Target: WGR domain-containing protein from Enterobacterales.

Target sequence: MTKHDFVSFVSGELRQGAVRFSLAFNSKGEIVLHWTNKAGIRVWRILSGNRGKKPSKANLERMSNFRRWLFDARQGMEGYTQQPEQSNLS

Starting minibinder: PLDFDFDFIDLDDDEQFRRFREFVREARRRGRLRRYRRGGVVYFRFTNDYGRPAILQIDAEDFPDYLRDPRWLYWQLFDLVKHAQRRR

The two are predicted to dock like this:
């Protein structure tokens, strides 16, 4: 999954009202994005697979990228919902 | 009720894997586990005995890899069922 694809996906879900995004390794060392959709359903998506019970070196590096990309996508959406000085109380 | 005791299961153990596979088959038969594909994503929706759903998404491009190793897929389904049956 490219940066563009990930950011587009997260931004699209945020626009739909999705909340509580988090990244984690699951019990098989896969990279998983979790969120709650607008219907209140907990959803997750496997972003990068793994074989074994611990994350591979590649997945450890990919996780750092996904964490940065999630931060950037959240900051962009928070910037949209918080206008400077006029509506920063939300 | 369609419950499974998940506290101490290891799907790498062949007997436990077979028992969980049977649980999944029964869950599908009862309509508690559904698989569908939409927009290049494979969805697994599991609904617990109280009607609470949870959803797992797998990219359709990656899904064949899970089918090639069914134990790997069943680990994902186990996480889905365990999460849906977890109490908050």
């Amino acid at each position: 999954m490219t940066k563009h694809d990930f950011v587009s996906f997260v931004s699209g879900e945020l626009r739909q009202g999705a909340v509580r995004f988090s990244l984690a390794f699951n019990s098989k060392g896969e990279i998983v994005l979790h969120w709650t959709n607008k219907a209140g359903i907990r959803v997750w998506r496997i972003l990068s697979g793994n074989r074994g019970k611990k994350p591979s070196k590649a997945n450890l590096e990919r996780m750092s990228n996904f964490r940065r990309w999630l931060f950037d996508a959240r900051q962009g959406m928070e910037g949209y919902t918080q206008q400077p000085e006029q509506s920063n109380l939300s | 009720p369609l419950d499974f005791d998940f506290d101490f299961i290891d799907l790498d153990d062949d007997e436990q894997f077979r028992r969980f596979r049977e649980f999944v088959r029964e869950a599908r038969r009862r309509g508690r586990l559904r698989r569908y594909r939409r927009g290049g994503v494979v969805y697994f929706r599991f609904t617990n005995d109280y009607g609470r759903p949870a959803i797992l998404q797998i990219d359709a491009e990656d899904f064949p890899d899970y089918l090639r190793d069914p134990r790997w897929l069943y680990w994902q389904l186990f996480d889905l069922v365990k999460h849906a049956q977890r109490r908050r």

All structures and binding outcomes here are computed predictions, untested by experiment.

## Step 1: Q57E, W75H

The starting minibinder is the first parent sequence. Its Q57, on strand 3, lies against target W35, V43 and R45 and pairs its backbone with target W44 and I46. Its W75, on helix 3, rests on target K28.

The variant is predicted to bind less avidly than the parent sequence. No reliable binding pose emerges, so the effects of the added charge and the smaller ring cannot be traced.

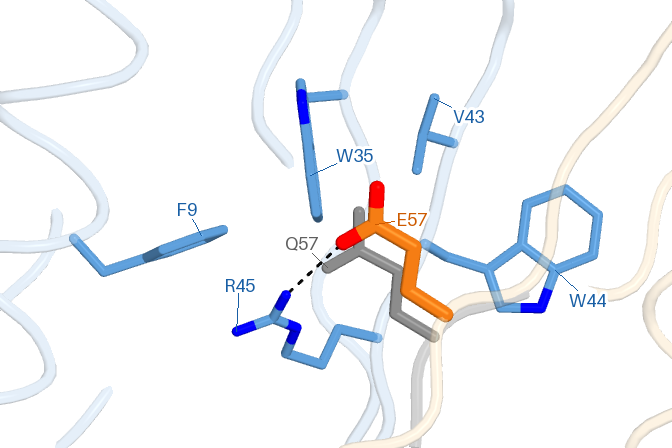
Q57E, old side chain gray and new one orange, with target W35, V43, W44 and R45 in blue. Only one of the repeated predictions is pictured each time, with dashes for its possible hydrogen bonds; the text counts only contacts that most of the models share.

## Step 2: D49N, Q57E, D79E

Q57E now comes with swaps at binder D49, a loop residue without lasting target contact, and D79, which grazes target N26, S27 and W44 from helix 3.

Following these swaps, predicted binding is reduced. The binder's placement is uncertain, leaving no contacts to explain the loss.

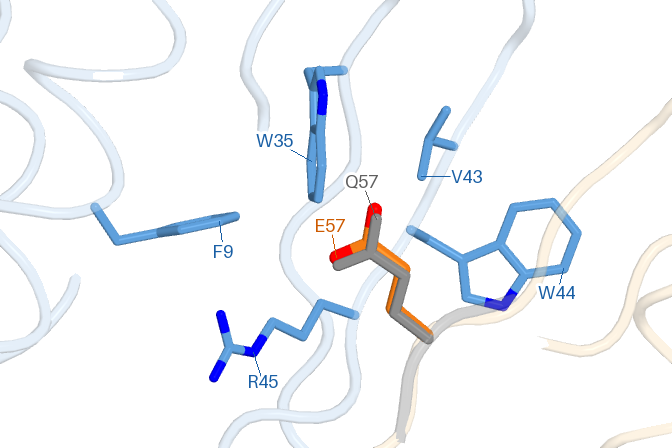
Q57E overlaid on the parent pose, near target W35, V43 and R45.

## Step 3: Q57E, D79E, H83P

Q57E and D79E are paired with a proline at binder H83, which leans on target R42 and W44 from helix 3.

Predicted effect on binding: probable impairment. The complex does not settle into a dependable arrangement. Proline removes the histidine ring and may disturb the helix, though its share of the loss is unknown.

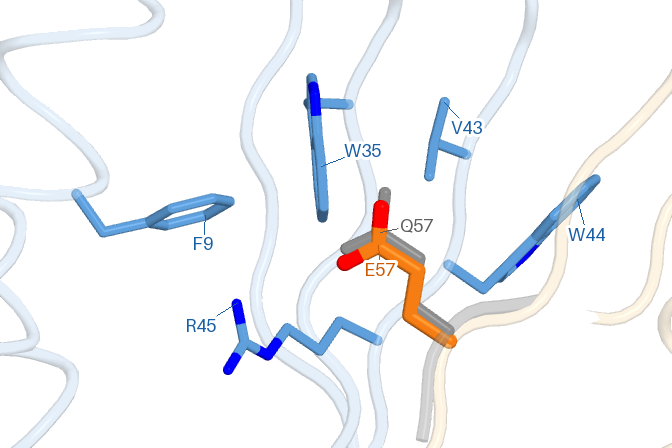
Q57E beside target F9, W35, V43 and R45.

## Step 4: R45L, P53I, D59A

Binder R45, on strand 2, brushes target I41. On strand 3, binder P53 sits against that same isoleucine, and binder D59 forms a salt bridge with target R45.

The variant shows poorer predicted binding, with no trustworthy pose. Alanine cannot keep the salt bridge, which is one plausible cost among three changes.

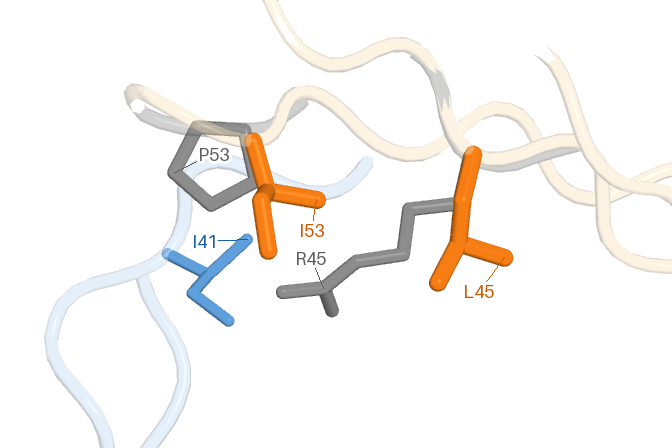
P53I and R45L overlaid on the parent pose, with target I41.

## Step 5: I55M, Q76Y

Binder I55, on strand 3, contacts target I41 and V43 and makes backbone hydrogen bonds with target R42 and W44. Binder Q76, on helix 3, hydrogen-bonds to target N26 and E30 and touches target I46.

The pair is predicted to disfavor complex formation. New contacts cannot be assigned. Methionine may support the strand less well than β-branched isoleucine, and tyrosine may be too bulky for its site.

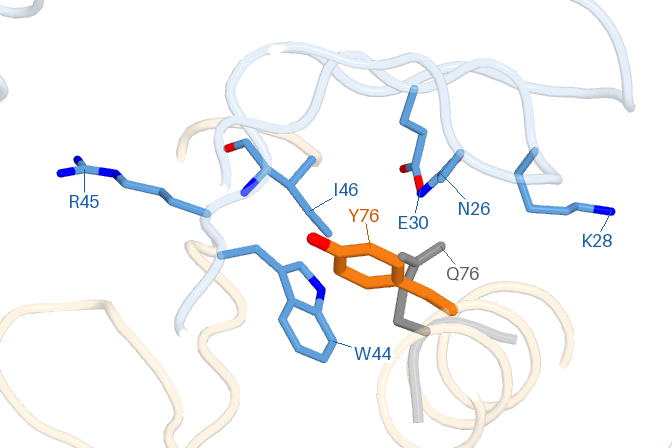
Q76Y overlaid on the parent pose, among target N26, E30 and I46.

## Step 6: L56K, H83Y

Binder L56, on strand 3, nestles against target W44 and I46. Binder H83 meets target R42 and W44.

The variant is a drop, predicted to bind far worse, and it finds no convincing pose. A charged lysine on a hydrophobic patch is the likelier culprit, but the tyrosine may contribute.

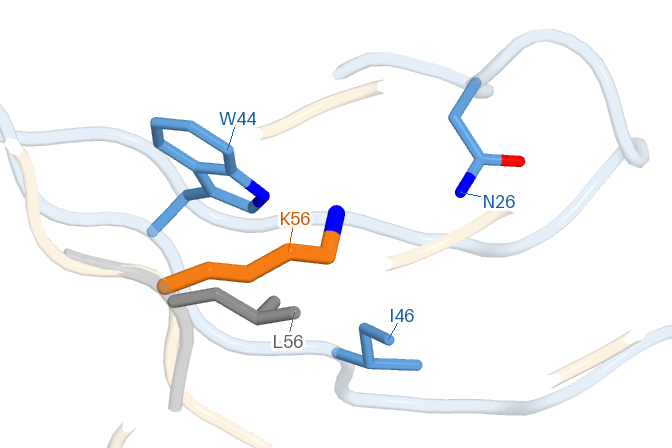
L56K overlaid on the parent pose, with target N26, W44 and I46.

## Step 7: D10Y, I55M

Binder D10, in a loop, only skims target K53. Binder I55 covers target I41 and V43.

This variant is expected to bind less avidly than the parent sequence, which remains the starting design. Its pose is unresolved. Both I55M variants lose ground, suggesting a preference for isoleucine, although neither isolates the swap.

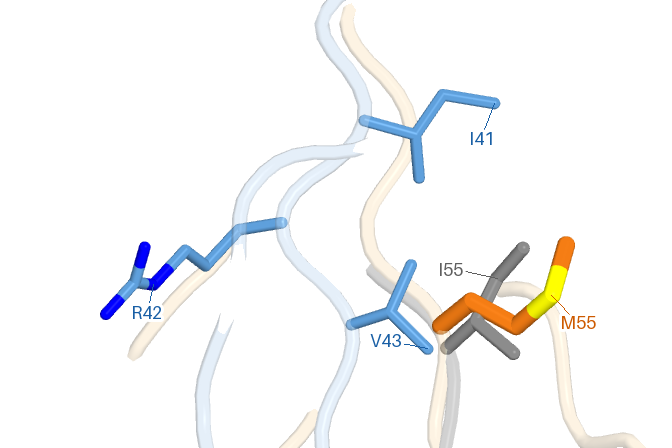
I55M with target I41, R42 and V43.

## Step 8: Q57E, Q76P

Two binder glutamines change: Q57, which lies across target W35, V43 and R45, and Q76, which hydrogen-bonds to target N26 and E30 and touches target I46.

Following these swaps, predicted binding is greatly enhanced, and the variant becomes the parent sequence. E57 keeps the packing and backbone pairing and adds a salt bridge to target R45. P76 gives up the hydrogen bonds but stays on target I46. Elsewhere, binder D12 gains contact with target K53, binder Y66 replaces W72 in packing against target E30, and binder D69 loses its salt bridge to target R51.

Glutamate suits the neighboring arginine, yet Q57E also appears in three losing variants. Either its earlier partners mask a benefit or P76 supplies much of the gain, perhaps by letting helix 3 seat differently.

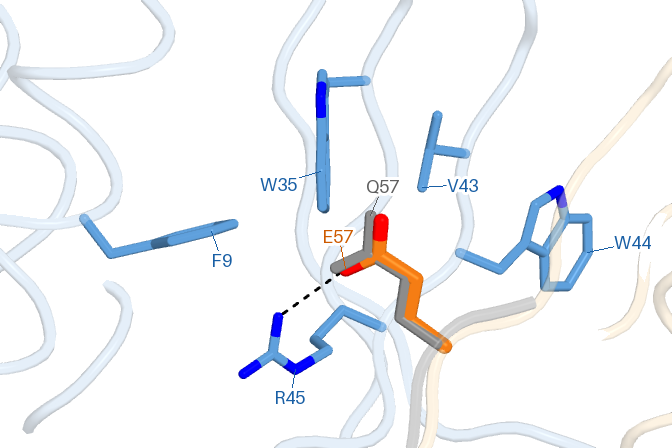
Q57E with target W35, V43, W44 and R45.

## Step 9: D59P, W75H

Binder D59 pairs its charge with target R45, while binder W75 now rests on target S27 and K28.

Predicted effect on binding: probable impairment. P59 loses the salt bridge and only grazes target I46, and H75 retains just target K28. Binder D10 and D12 also let go of target K53. As in step 4, removing the acid at 59 accompanies a loss, which suggests that its charge matters.

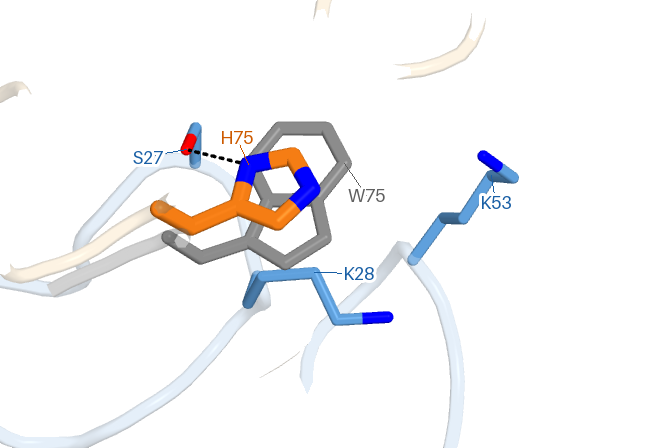
W75H with target S27, K28 and K53.

## Step 10: W72R, D79E

On binder helix 3, W72 lies against target K28 and R51, and D79 now hydrogen-bonds to target S27 and touches target W44.

The variant shows better predicted binding and becomes the parent sequence. R72 forms a salt bridge with target E30. E79 keeps the aspartate's contacts and also hydrogen-bonds to the backbone of target S27, plausibly through its longer reach. Either gain could outweigh the contacts that binder D10 and D12 lose with target K53. D79E also appears in losing steps 2 and 3, so any benefit from it may depend on context.

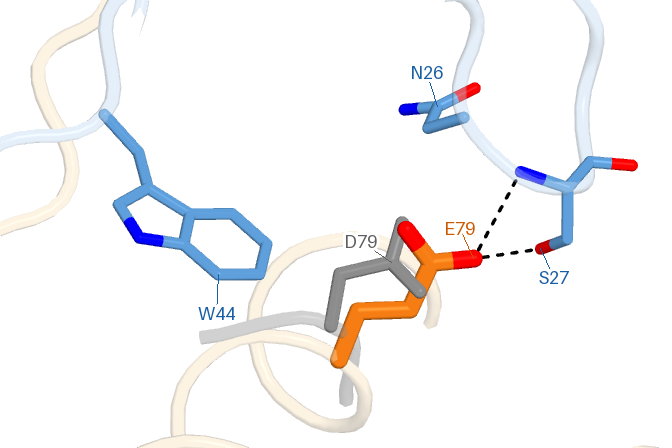
D79E with target N26, S27 and W44.

## Step 11: R37E, Y43H, W75H

Binder R37, on strand 1, and Y43, on strand 2, make no consistent contact with the target. Binder W75 touches target K28.

The swaps are predicted to favor complex formation, and all three enter the parent sequence. E37 and H43 stay off the interface, H75 remains on target K28, and binder D12 gains a salt bridge to that lysine. A less positive binder may suit this basic surface. W75H also occurs in two losing variants, so the smaller ring cannot be credited on its own.

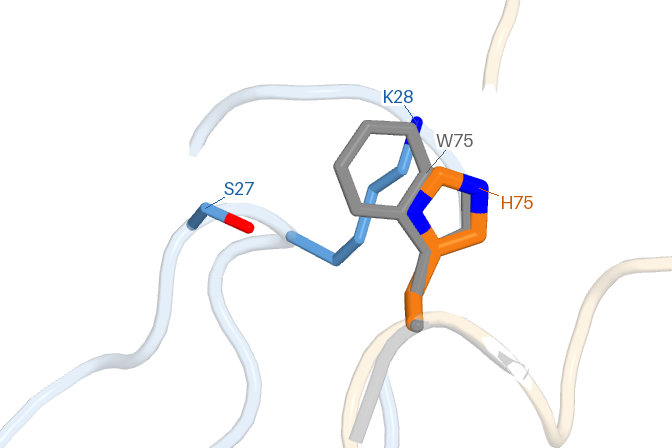
W75H beside target S27 and K28.

## Step 12: D59W, E79Y

Two binder acids become aromatic. D59 bridges to target R45, and E79 hydrogen-bonds to target S27 while lying against target W44.

The variant is a drop, with far worse predicted binding and no dependable pose. Lost polar contacts and added bulk are both reasonable explanations.

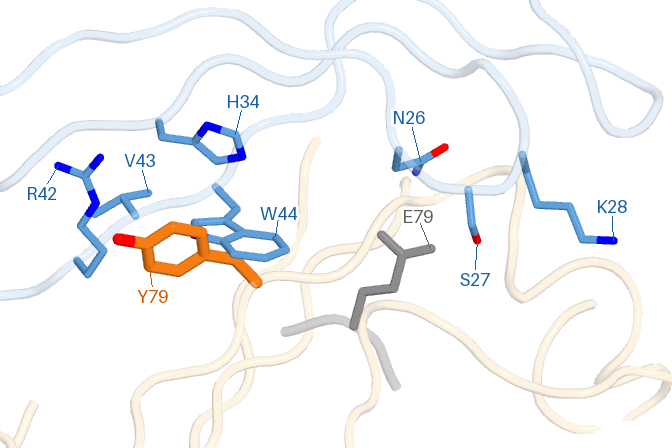
E79Y overlaid on the parent pose, near target N26, S27 and W44.

## Step 13: A54W, L80F

Binder A54, on strand 3, scarcely reaches target I41 and R42. Binder L80, on helix 3, sits on target W44.

The variant is predicted to bind about as well as the parent sequence and is not carried forward. W54 spreads over target R42 and W44, and F80 stays on target W44, but binder L56 loses contact with target I46. The gained and lost packing may cancel.

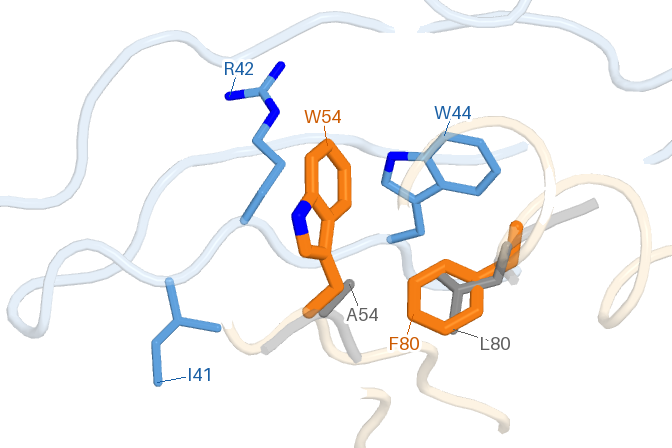
A54W and L80F with target I41, R42 and W44.

## Step 14: A54G, E57Q

Binder A54, in light contact with target I41 and R42, loses its methyl group. Binder E57, salt-bridged to target R45, returns to glutamine.

Following these swaps, predicted binding is reduced. Q57 keeps the backbone pairing and picks up target W35 but lacks the salt bridge. G54 makes only glancing contacts, and binder E79 slips off target W44. This supports a role for the charge at 57, though glycine may also loosen the strand.

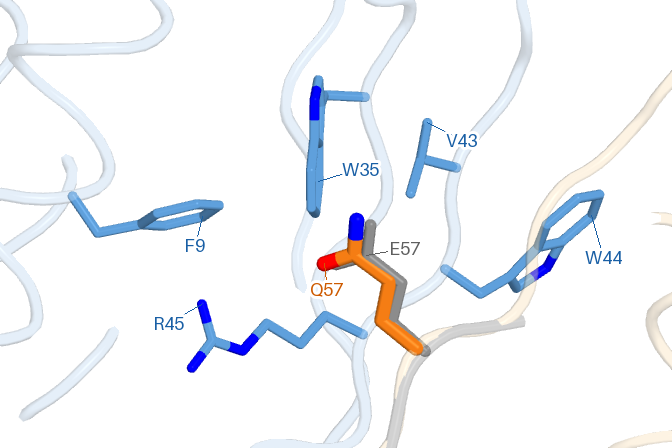
E57Q with target W35, V43, W44 and R45.

## Step 15: E57L, P76Y, E79Y

In the binder, E57 bridges to target R45, P76 rests on target I46, and E79 holds target S27 and W44.

Predicted effect on binding: probable severe impairment. The binder cannot be placed reliably. Two acids are gone and two large rings arrive on helix 3, so lost polar pairing and crowding may both contribute.

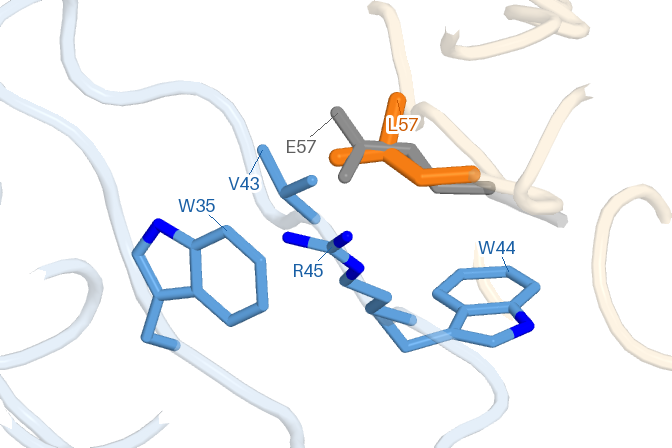
E57L with target W35, V43, W44 and R45.

## Step 16: V41T, P76M, E79S

Binder V41, on strand 2, touches target R45. Binder P76 meets target I46, and binder E79 reaches target S27 and W44.

The variant shows much poorer predicted binding, and its pose is uncertain. Serine is probably too short to replace glutamate's contacts, and methionine may not fit where proline does. Neither effect can be separated from that of V41T.

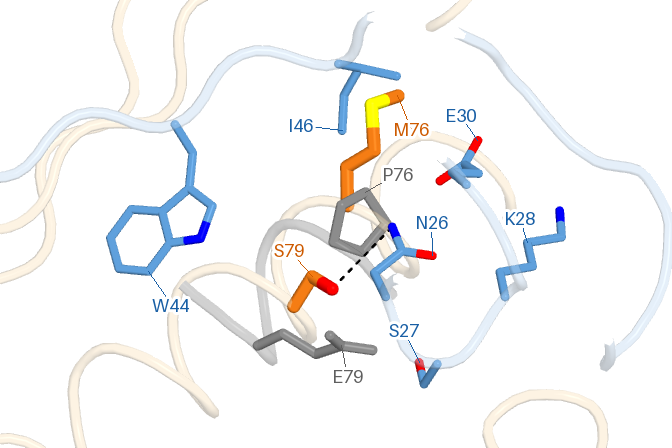
P76M and E79S overlaid on the parent pose, with target N26, S27, W44 and I46.

## Final design

The best design by prediction comes from step 11 and ranks far above the start. It carries R37E, Y43H, Q57E, W72R, W75H, Q76P and D79E, and its interface is modelled with confidence.

Final sequence: PLDFDFDFIDLDDDEQFRRFREFVREARRRGRLRRYERGGVVHFRFTNDYGRPAILEIDAEDFPDYLRDPRRLYHPLFELVKHAQRRR

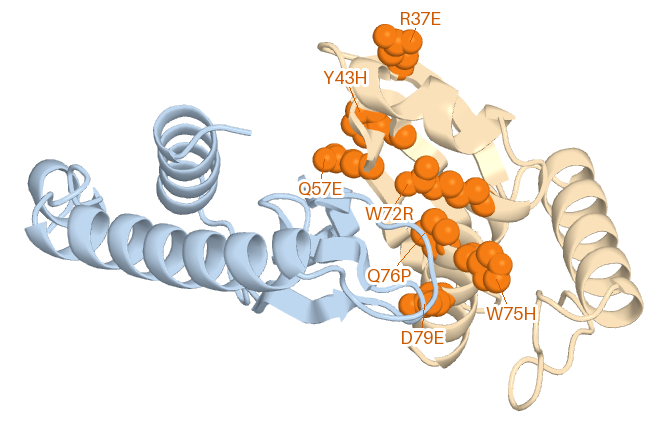
The final complex, target pale blue and binder pale orange, with side chains that differ from the start as orange spheres.

## What the target wants

The predictions favor a binder strand whose positions 55 and 57 pair with the backbone of target R42, W44 and I46. Hydrophobic side chains surround this pairing: binder P53 and I55 on target I41, binder L56, I58, Y66 and P76 on target I46, and binder L80, alongside H83, on target W44.

Around that core, they favor complementary polar groups. Acids at binder 57 and 59 meet target R45, arginine at 72 meets target E30, glutamate at 79 reaches target S27, and aspartate at 12 pairs with target K28 and K53. The largest predicted gain comes from binder E57 and P76 together.

The predictions disfavor variants that remove the acids at 57, 59 or 79, or that place lysine at 56, methionine at 55, or tyrosine or methionine at 76. Extra aromatic bulk at 54 and 80 brings no net gain. Every step combines swaps, so each single-position preference remains an inference.